Client: This site on a probable glycine cleavage system H protein mixes greasy side chains with charged ones along exposed strands. How does a nanobody cover the former while satisfying the latter and the polar backbone?

Target: MTSEAKTPEELRYTKTHEWVRIEGDQATIGITDHAQGELTDIVYVDLPAVGTPVRAGASALVLESVKTVADVYAPGDGRISAVNTALKTDPGLINKDPYGQGWILRIQLDRPIPPPELLDAAAYRTLAGSHA

Starting nanobody: EVQLLESGGGLVQPGGSLRLSCAASGFTVSDHMMSWVRQAPGKGPEWVSGISHSAAQTYYARSVEGRFTISRDNSKNTLYLQMNSLRAEDTAVYYCAKPIGWIWRRDSVSGLHRGQGTLVTVSS

A model of the two together, with the target as the first chain:
């Protein structure tokens, strides 16, 4: 019996293991089921302040697990429009429900995210399976 | 290409202070978490300190907490480590480090870009 990482087809993905849901000029971001499995239990999320500017490819925040620290990279240019404050007291939501209650932040985009920065689910599964 | 150049090491007596610098090129240092790692003679590598992109979070190994301060100057693309109250066990080559990927393991130097290092010797 093998547990397989889930990769919802309706989302877009980055090479650095973020999932992205785009609704107009807002992008909701979290980390993939594959990525949370690699980090194991997340114990701390350094949520940025709403209004903080971000740039594509630059770290927006860090996640801390017992053995690791990971950057979460912004997939596009803009500013933080919302953060998931539940993660302050329950960072394990990222492990339990990475695509739902484990969402991390939203960005108000200054411009559309360039197509090369976004992978569909099939392309992301290939990337994650080849080297993780 | 990513390049990291550490400087500021030297010989210092116990209780003394040093400030290490890391000049970065080939990438924007403010886009990433950055770290200092060290390797004492004959020992495995040890993660020392890390700093988030905004400097809002700083991290320290327990052995240096309260004595070392990591900082960054984004206008100079430079990372610093202020080392106070130095002890003999702090003797090591110190490296600044950028992760190659997205994840940083606290007990490993694999998956890191690091420079040539700068030697710190703490001796009477």
């Amino acid at each position: 019996m093998t547990s397989e990482a889930k990769t919802p087809e309706e989302l877009r993905y980055t090479k650095t293991h973020e999932w992205v849901r785009i609704e107009g000029d807002q992008a909701t971001i979290g980390i993939t089921d594959h990525a949370q499995g690699e980090l194991t239990d997340i114990v701390y999320v350094d949520l940025p302040a709403v209004g903080t500017p971000v740039r594509a490819g630059a770290s927006a925040l860090v996640l801390e697990s017992v053995k690791t620290v990971a950057d979460v990279y912004a997939p596009g240019d803009g500013r933080i429009s919302a953060v998931n404050t539940a993660l302050k007291t329950d960072p394990g939501l990222i492990n339990k429900d990475p695509y739902g209650q484990g969402w991390i932040l939203r960005i108000q985009l200054d411009r559309p995210i360039p197509p090369p920065e976004l992978l569909d689910a099939a392309a992301y599964r290939t990337l994650a399976g080849s080297h993780a | 290409e990513v390049q990291l150049l550490e400087s500021g090491g030297g010989l210092v007596q116990p209780g003394g202070s040093l400030r290490l610098s890391c000049a970065a090129s080939g990438f924007t240092v403010s886009d990433h978490m950055m770290s200092w790692v060290r390797q004492a003679p004959g020992k495995g590598p040890e993660w020392v300190s890390g700093i988030s992109h905004s400097a809002a979070q700083t991290y320290y190994a327990r052995s240096v907490e309260g004595r070392f301060t990591i900082s960054r100057d984004n206008s100079k693309n430079t990372l610093y480590l202020q080392m106070n109250s130095l002890r003999a066990e702090d003797t090591a080559v110190y490296y600044c480090a950028k992760p190659i990927g997205w994840i940083w393991r606290r007990d490993s130097v694999s998956g890191l870009h690091r420079g040539q290092g700068t030697l710190v010797t703490v001796s009477s």

Consultant: We can take it mutation by mutation. Every structure and outcome here comes from comparing computed predictions, and none is measured. Numbering is sequential along each chain, with no antibody scheme applied.

Client: Binder A56, in CDR2, only grazes target D46. Is A56->R an upgrade over the starting design?

Consultant: Yes, it's a predicted upgrade, and it becomes the incumbent, the design we build on. The arginine forms a salt bridge with target D46 and a hydrogen bond to the backbone of target L47. Its length and charge probably let it reach partners that alanine cannot use.

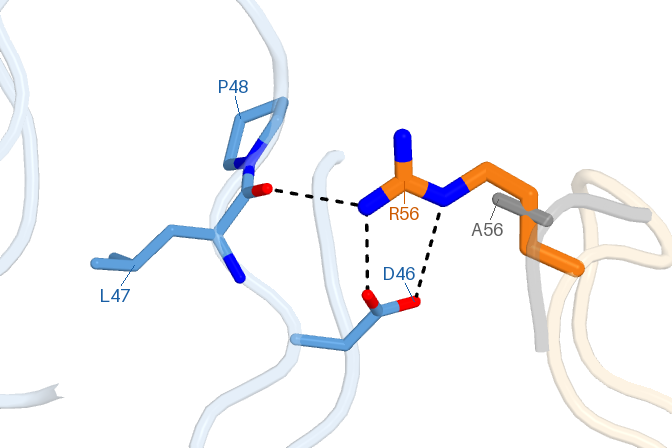
A56->R near target D46, L47 and P48, with the old side chain gray, the new one orange and target residues blue. Each close-up shows one of several predicted models, with close polar atoms joined by dashes; the description keeps to bonds found in a majority of the models.

Client: Binder T28, in CDR1, brushes target R55. Is T28->E an upgrade or a downgrade?

Consultant: Neither; it's a predicted sideways move, so threonine stays. Despite its complementary charge, glutamate also makes only glancing contact with R55.

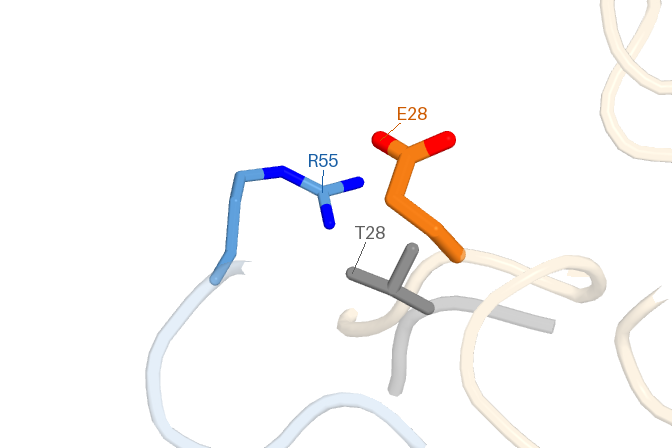
T28->E beside target R55.

Client: Binder Y59, in CDR2, hydrogen-bonds to target E64 and rests against it and V69. Does Y59->V make the association less stable?

Consultant: Yes, far less stable in the prediction, so tyrosine stays. No reliable pose emerges, but valine presumably lacks both the reach to cover this strand surface and the hydroxyl to engage the glutamate.

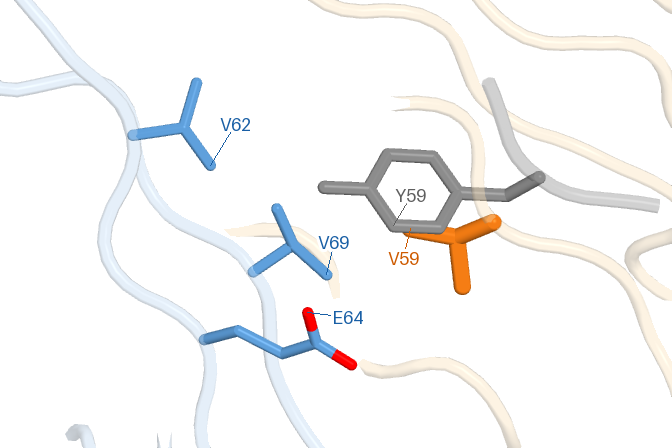
Y59->V with target V62, E64 and V69.

Client: In CDR3, binder R106 forms a salt bridge with target E64, bonds to the backbone of target S65, V66 and K67, and leans on V69. Which binds more tightly, R106->W or the incumbent?

Consultant: The incumbent is predicted to. Tryptophan keeps the backbone bond to target K67 and lies against K67, T68 and V69, but loses the other polar contacts. Binder H53 and Q57 also lose some packing. Added bulk seems a poor substitute for arginine's hydrogen-bond donors beside this loop.

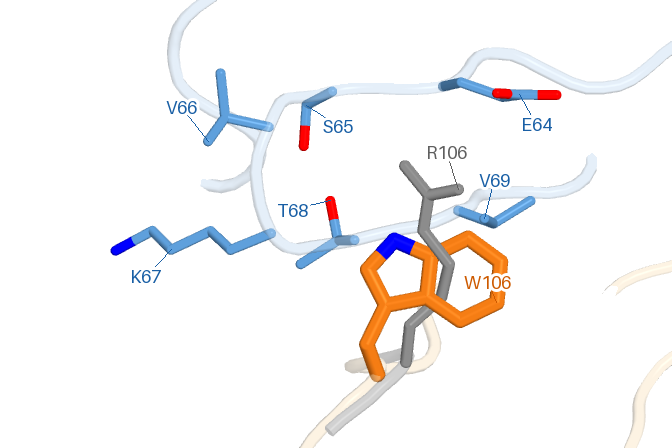
R106->W along target residues E64 through V69.

Client: Binder S52, in CDR2, sits against target V62. Is S52->L an upgrade over the incumbent?

Consultant: No, it's a large predicted downgrade, and the binder cannot be placed with confidence. Leucine suits a valine neighbour chemically, so the likely trouble is lack of room.

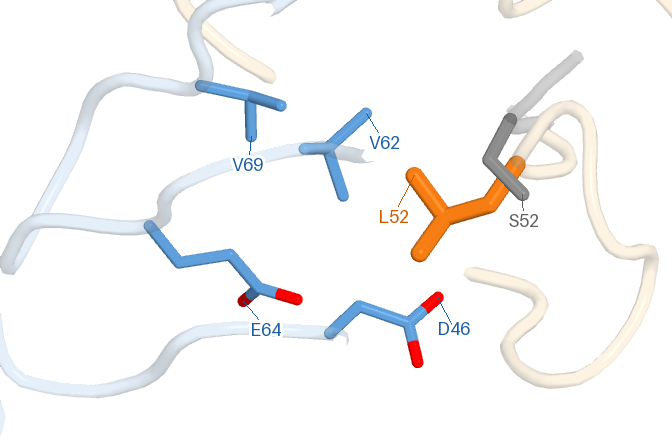
S52->L among target D46, V62, E64 and V69.

Client: Binder M33, in CDR1, lies across target V69, A70 and D71, with a backbone hydrogen bond to D71. Is M33->H an upgrade or a downgrade?

Consultant: A steep downgrade, as modelled. Histidine merely skims D71, while binder Q57 and Y59 lose their packing against target D46 and V69, respectively. A rigid, polar ring probably fits this largely nonpolar patch poorly.

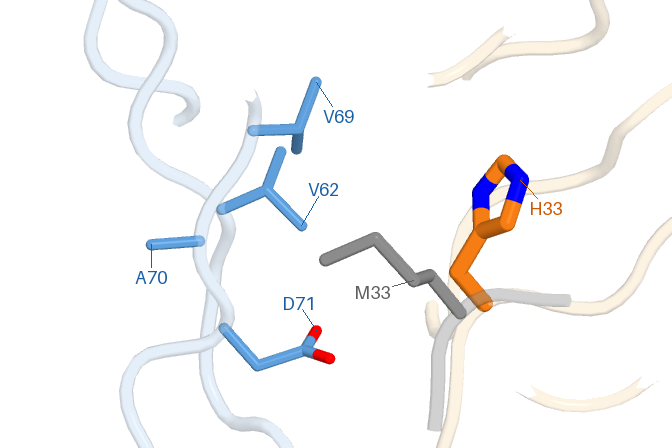
M33->H with target V62, V69, A70 and D71.

Client: Binder I103, in CDR3, contacts target L39 and T68. Does I103->A make the association less stable?

Consultant: No, predicted stability is about the same, and the incumbent keeps isoleucine. Alanine settles against target A70 and binder W102 picks up target T16, while binder H53 and R105 lose some packing. The gains and losses may roughly cancel.

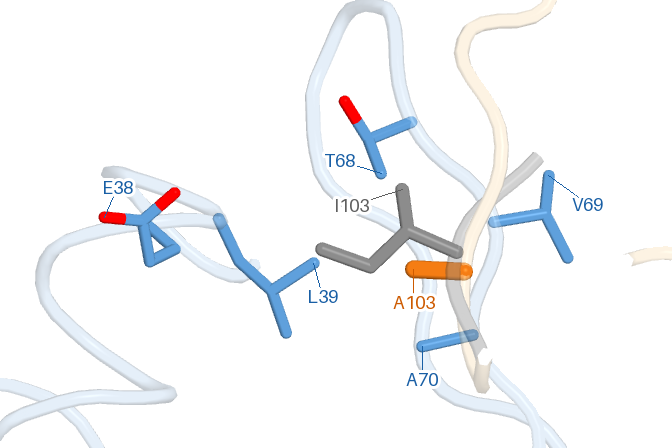
I103->A near target L39, T68 and A70.

Client: Back to binder Y59, with its hydrogen bond to target E64 and packing against E64 and V69. Which binds more tightly, Y59->H or the incumbent?

Consultant: The incumbent, by a wide predicted margin. The variant has no trustworthy pose to inspect. Histidine is aromatic and can hydrogen-bond, yet fares as poorly as valine, which suggests that tyrosine's length and hydroxyl placement matter.

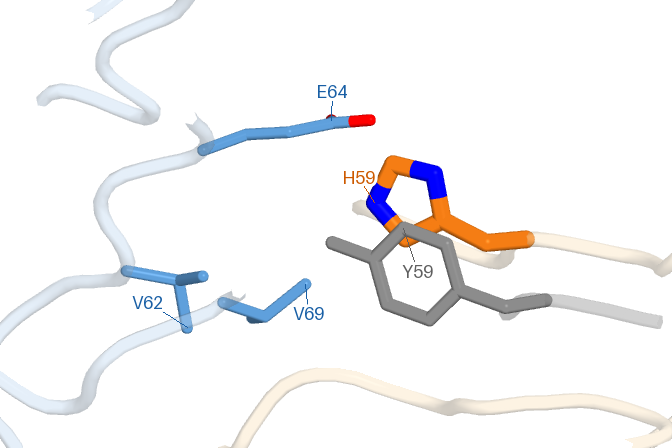
Y59->H with target V62, E64 and V69.

Client: Binder T28 still only brushes target R55. Is T28->D an upgrade?

Consultant: No, it's computed as a sideways move and isn't carried forward. Aspartate does form a salt bridge with R55, and binder W102 gains a hydrogen bond to target H17. Neither acid helps here, perhaps because a charge at the rim is about as well served by water.

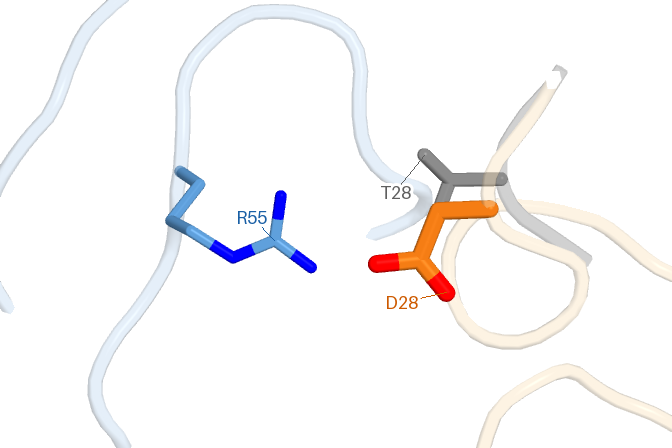
T28->D beside target R55.

Client: Binder W104, in CDR3, rests on target V69, and their backbones share a hydrogen bond. Is W104->L an upgrade or a downgrade?

Consultant: A large predicted upgrade, making A56->R + W104->L the incumbent. Leucine keeps the backbone bond but loses the packing, and binder R106 loses its salt bridge with target E64. These contacts don't explain the gain. Possibly the loop accommodates a smaller hydrophobic side chain more comfortably.

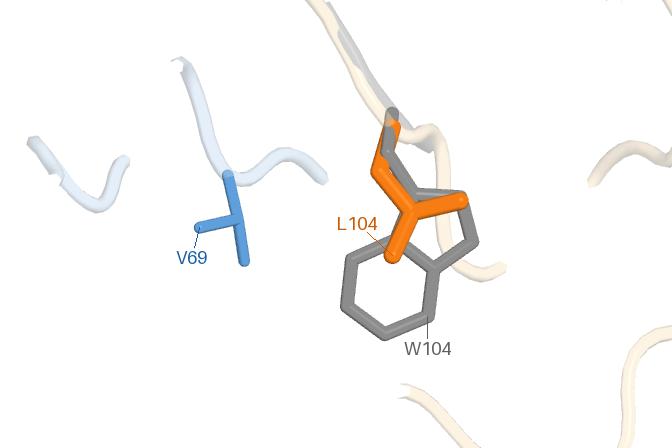
W104->L beside target V69.

Client: Binder H53, in CDR2, hydrogen-bonds to both side chain and backbone of target S59 and covers S59, A60 and L61. Does H53->Q make the association less stable?

Consultant: Yes, it's expected to be much less stable. Glutamine keeps the bond to the S59 backbone and reaches target Y73 and D71, but leaves A60 and L61. Binder D31 also loses its hold on target R55, A58 and S59. The histidine ring may therefore help seat CDR1 as well as its own loop.

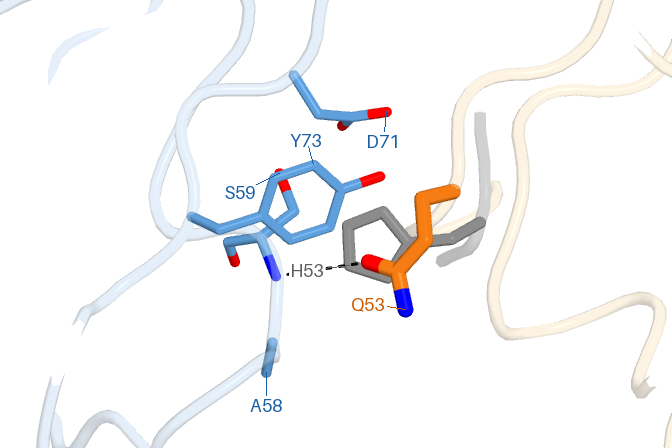
H53->Q near target A58, S59, D71 and Y73, with the old binder laid onto the new pose.

Client: Binder H32, in CDR1, sits against target Y73 and hydrogen-bonds to it. Which binds more tightly, H32->K or the incumbent?

Consultant: Neither; they look equivalent in the prediction, so histidine stays. Lysine only grazes target S59, D71 and Y73, which suggests that the histidine's contacts contribute little overall.

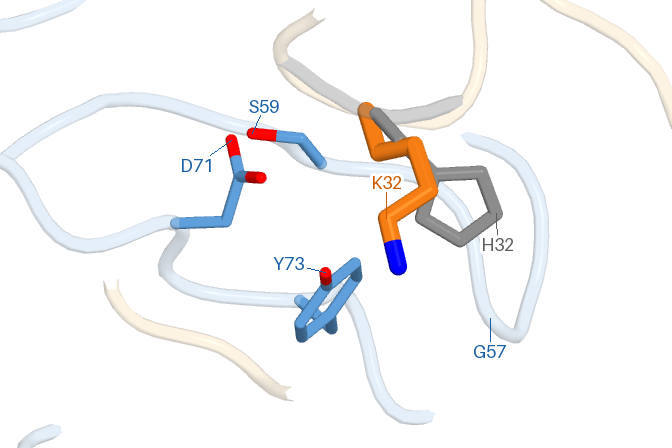
H32->K with target G57, S59, D71 and Y73.

Client: This round returns to binder S52, against target V62. Is S52->I an upgrade?

Consultant: No, it's a predicted downgrade. Isoleucine still meets V62, but binder H53 loses its bond to the target S59 backbone, and binder Q57 comes off target D46. Together with the leucine result, this suggests that bulk here displaces neighbouring CDR2 residues.

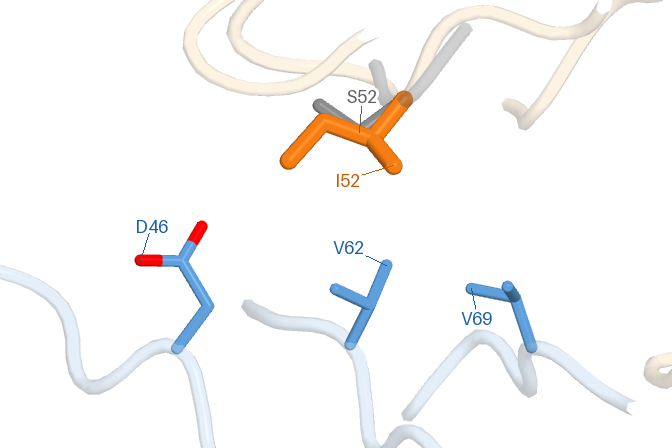
S52->I among target D46, V62 and V69.

Client: Binder L104 holds target V69 through a bond between their backbones. Is L104->S an upgrade or a downgrade?

Consultant: A large downgrade, as computed. The backbone bond survives, but binder M33 loses packing against target A70 and D71, although binder Q57 gains some against target Y44. Tryptophan, leucine and serine all make that bond, so the side chain probably acts indirectly, with a medium-sized hydrophobic group best supporting the loop.

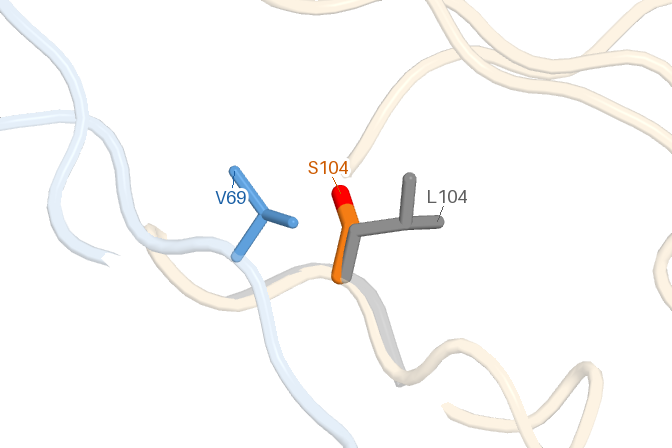
L104->S beside target V69.

Client: Binder Q57, in CDR2, lies against target D46. Does Q57->Y make the association less stable?

Consultant: Yes, predicted stability falls sharply. Without a dependable pose, there are no contacts to explain why. A broad, rigid ring may not fit where flexible glutamine does.

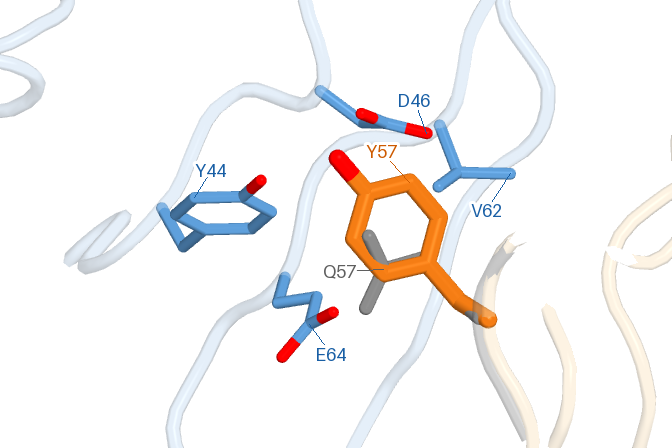
Q57->Y near target Y44, D46, V62 and E64, with the variant laid onto the earlier design's pose.

Client: Binder M33 spans target V69, A70 and D71, with its backbone bond to D71. Which binds more tightly, M33->L or the incumbent?

Consultant: The M33->L variant is predicted to, and it becomes the incumbent. Leucine retains those contacts and adds target V62, though binder H53 loses its bond to the target S59 backbone. A branched, nonpolar side chain probably fills the space by the two valines better than methionine or polar histidine.

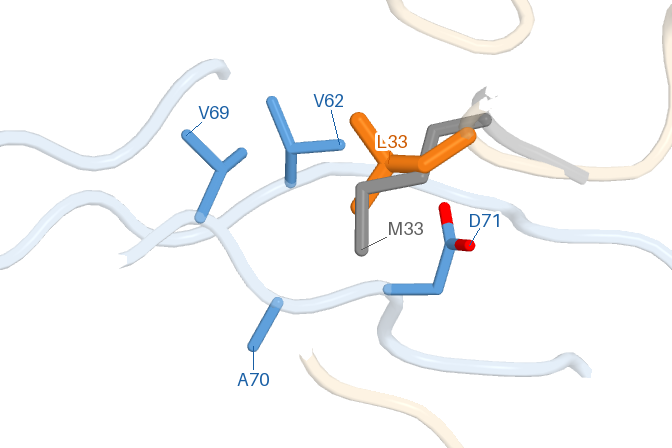
M33->L with target V62, V69, A70 and D71.

Client: Which design comes out best overall?

Consultant: A56->R + W104->L + M33->L, which has a confidently modelled interface and is predicted to bind far better than the start.

Its sequence: EVQLLESGGGLVQPGGSLRLSCAASGFTVSDHLMSWVRQAPGKGPEWVSGISHSARQTYYARSVEGRFTISRDNSKNTLYLQMNSLRAEDTAVYYCAKPIGWILRRDSVSGLHRGQGTLVTVSS

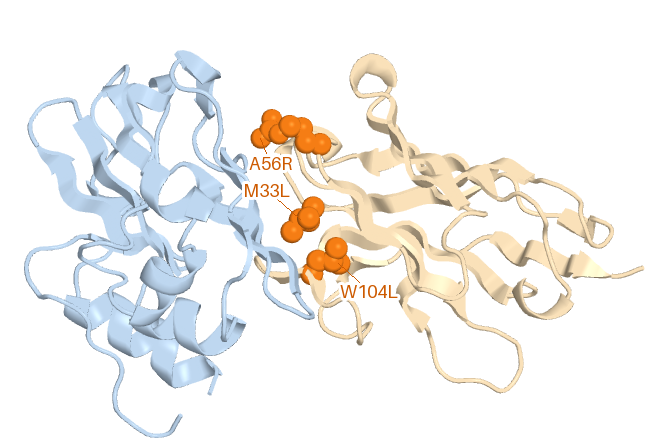
The whole final complex, with the target pale blue, the binder pale orange and side chains that differ from the start as orange spheres.

Client: So what does this target want from a binder?

Consultant: The predictions favor a hydrophobic centre held by backbone hydrogen bonds. Binder W102, L104 and R106 pair with the backbone of target D71, V69 and K67, respectively. Leucine is preferred at binder position 33, over target V62 and V69, and at 104. Binder W102 also covers target H17, A35, L39 and A70, though no round tests it.

Around that centre, they favor specific polar partners on the binder: R56 for target D46, Y59 for target E64, H53 for target S59 through L61, and R106 for the backbone of target S65 and V66. Binder position 52 does best small.

They disfavor bulk at binder position 52, tyrosine at 57, shorter side chains at 59, glutamine at 53, histidine at 33, tryptophan at 106, and either tryptophan or serine at 104. The mutations tried at 28, 32 and 103 make little predicted difference, even when one adds a salt bridge.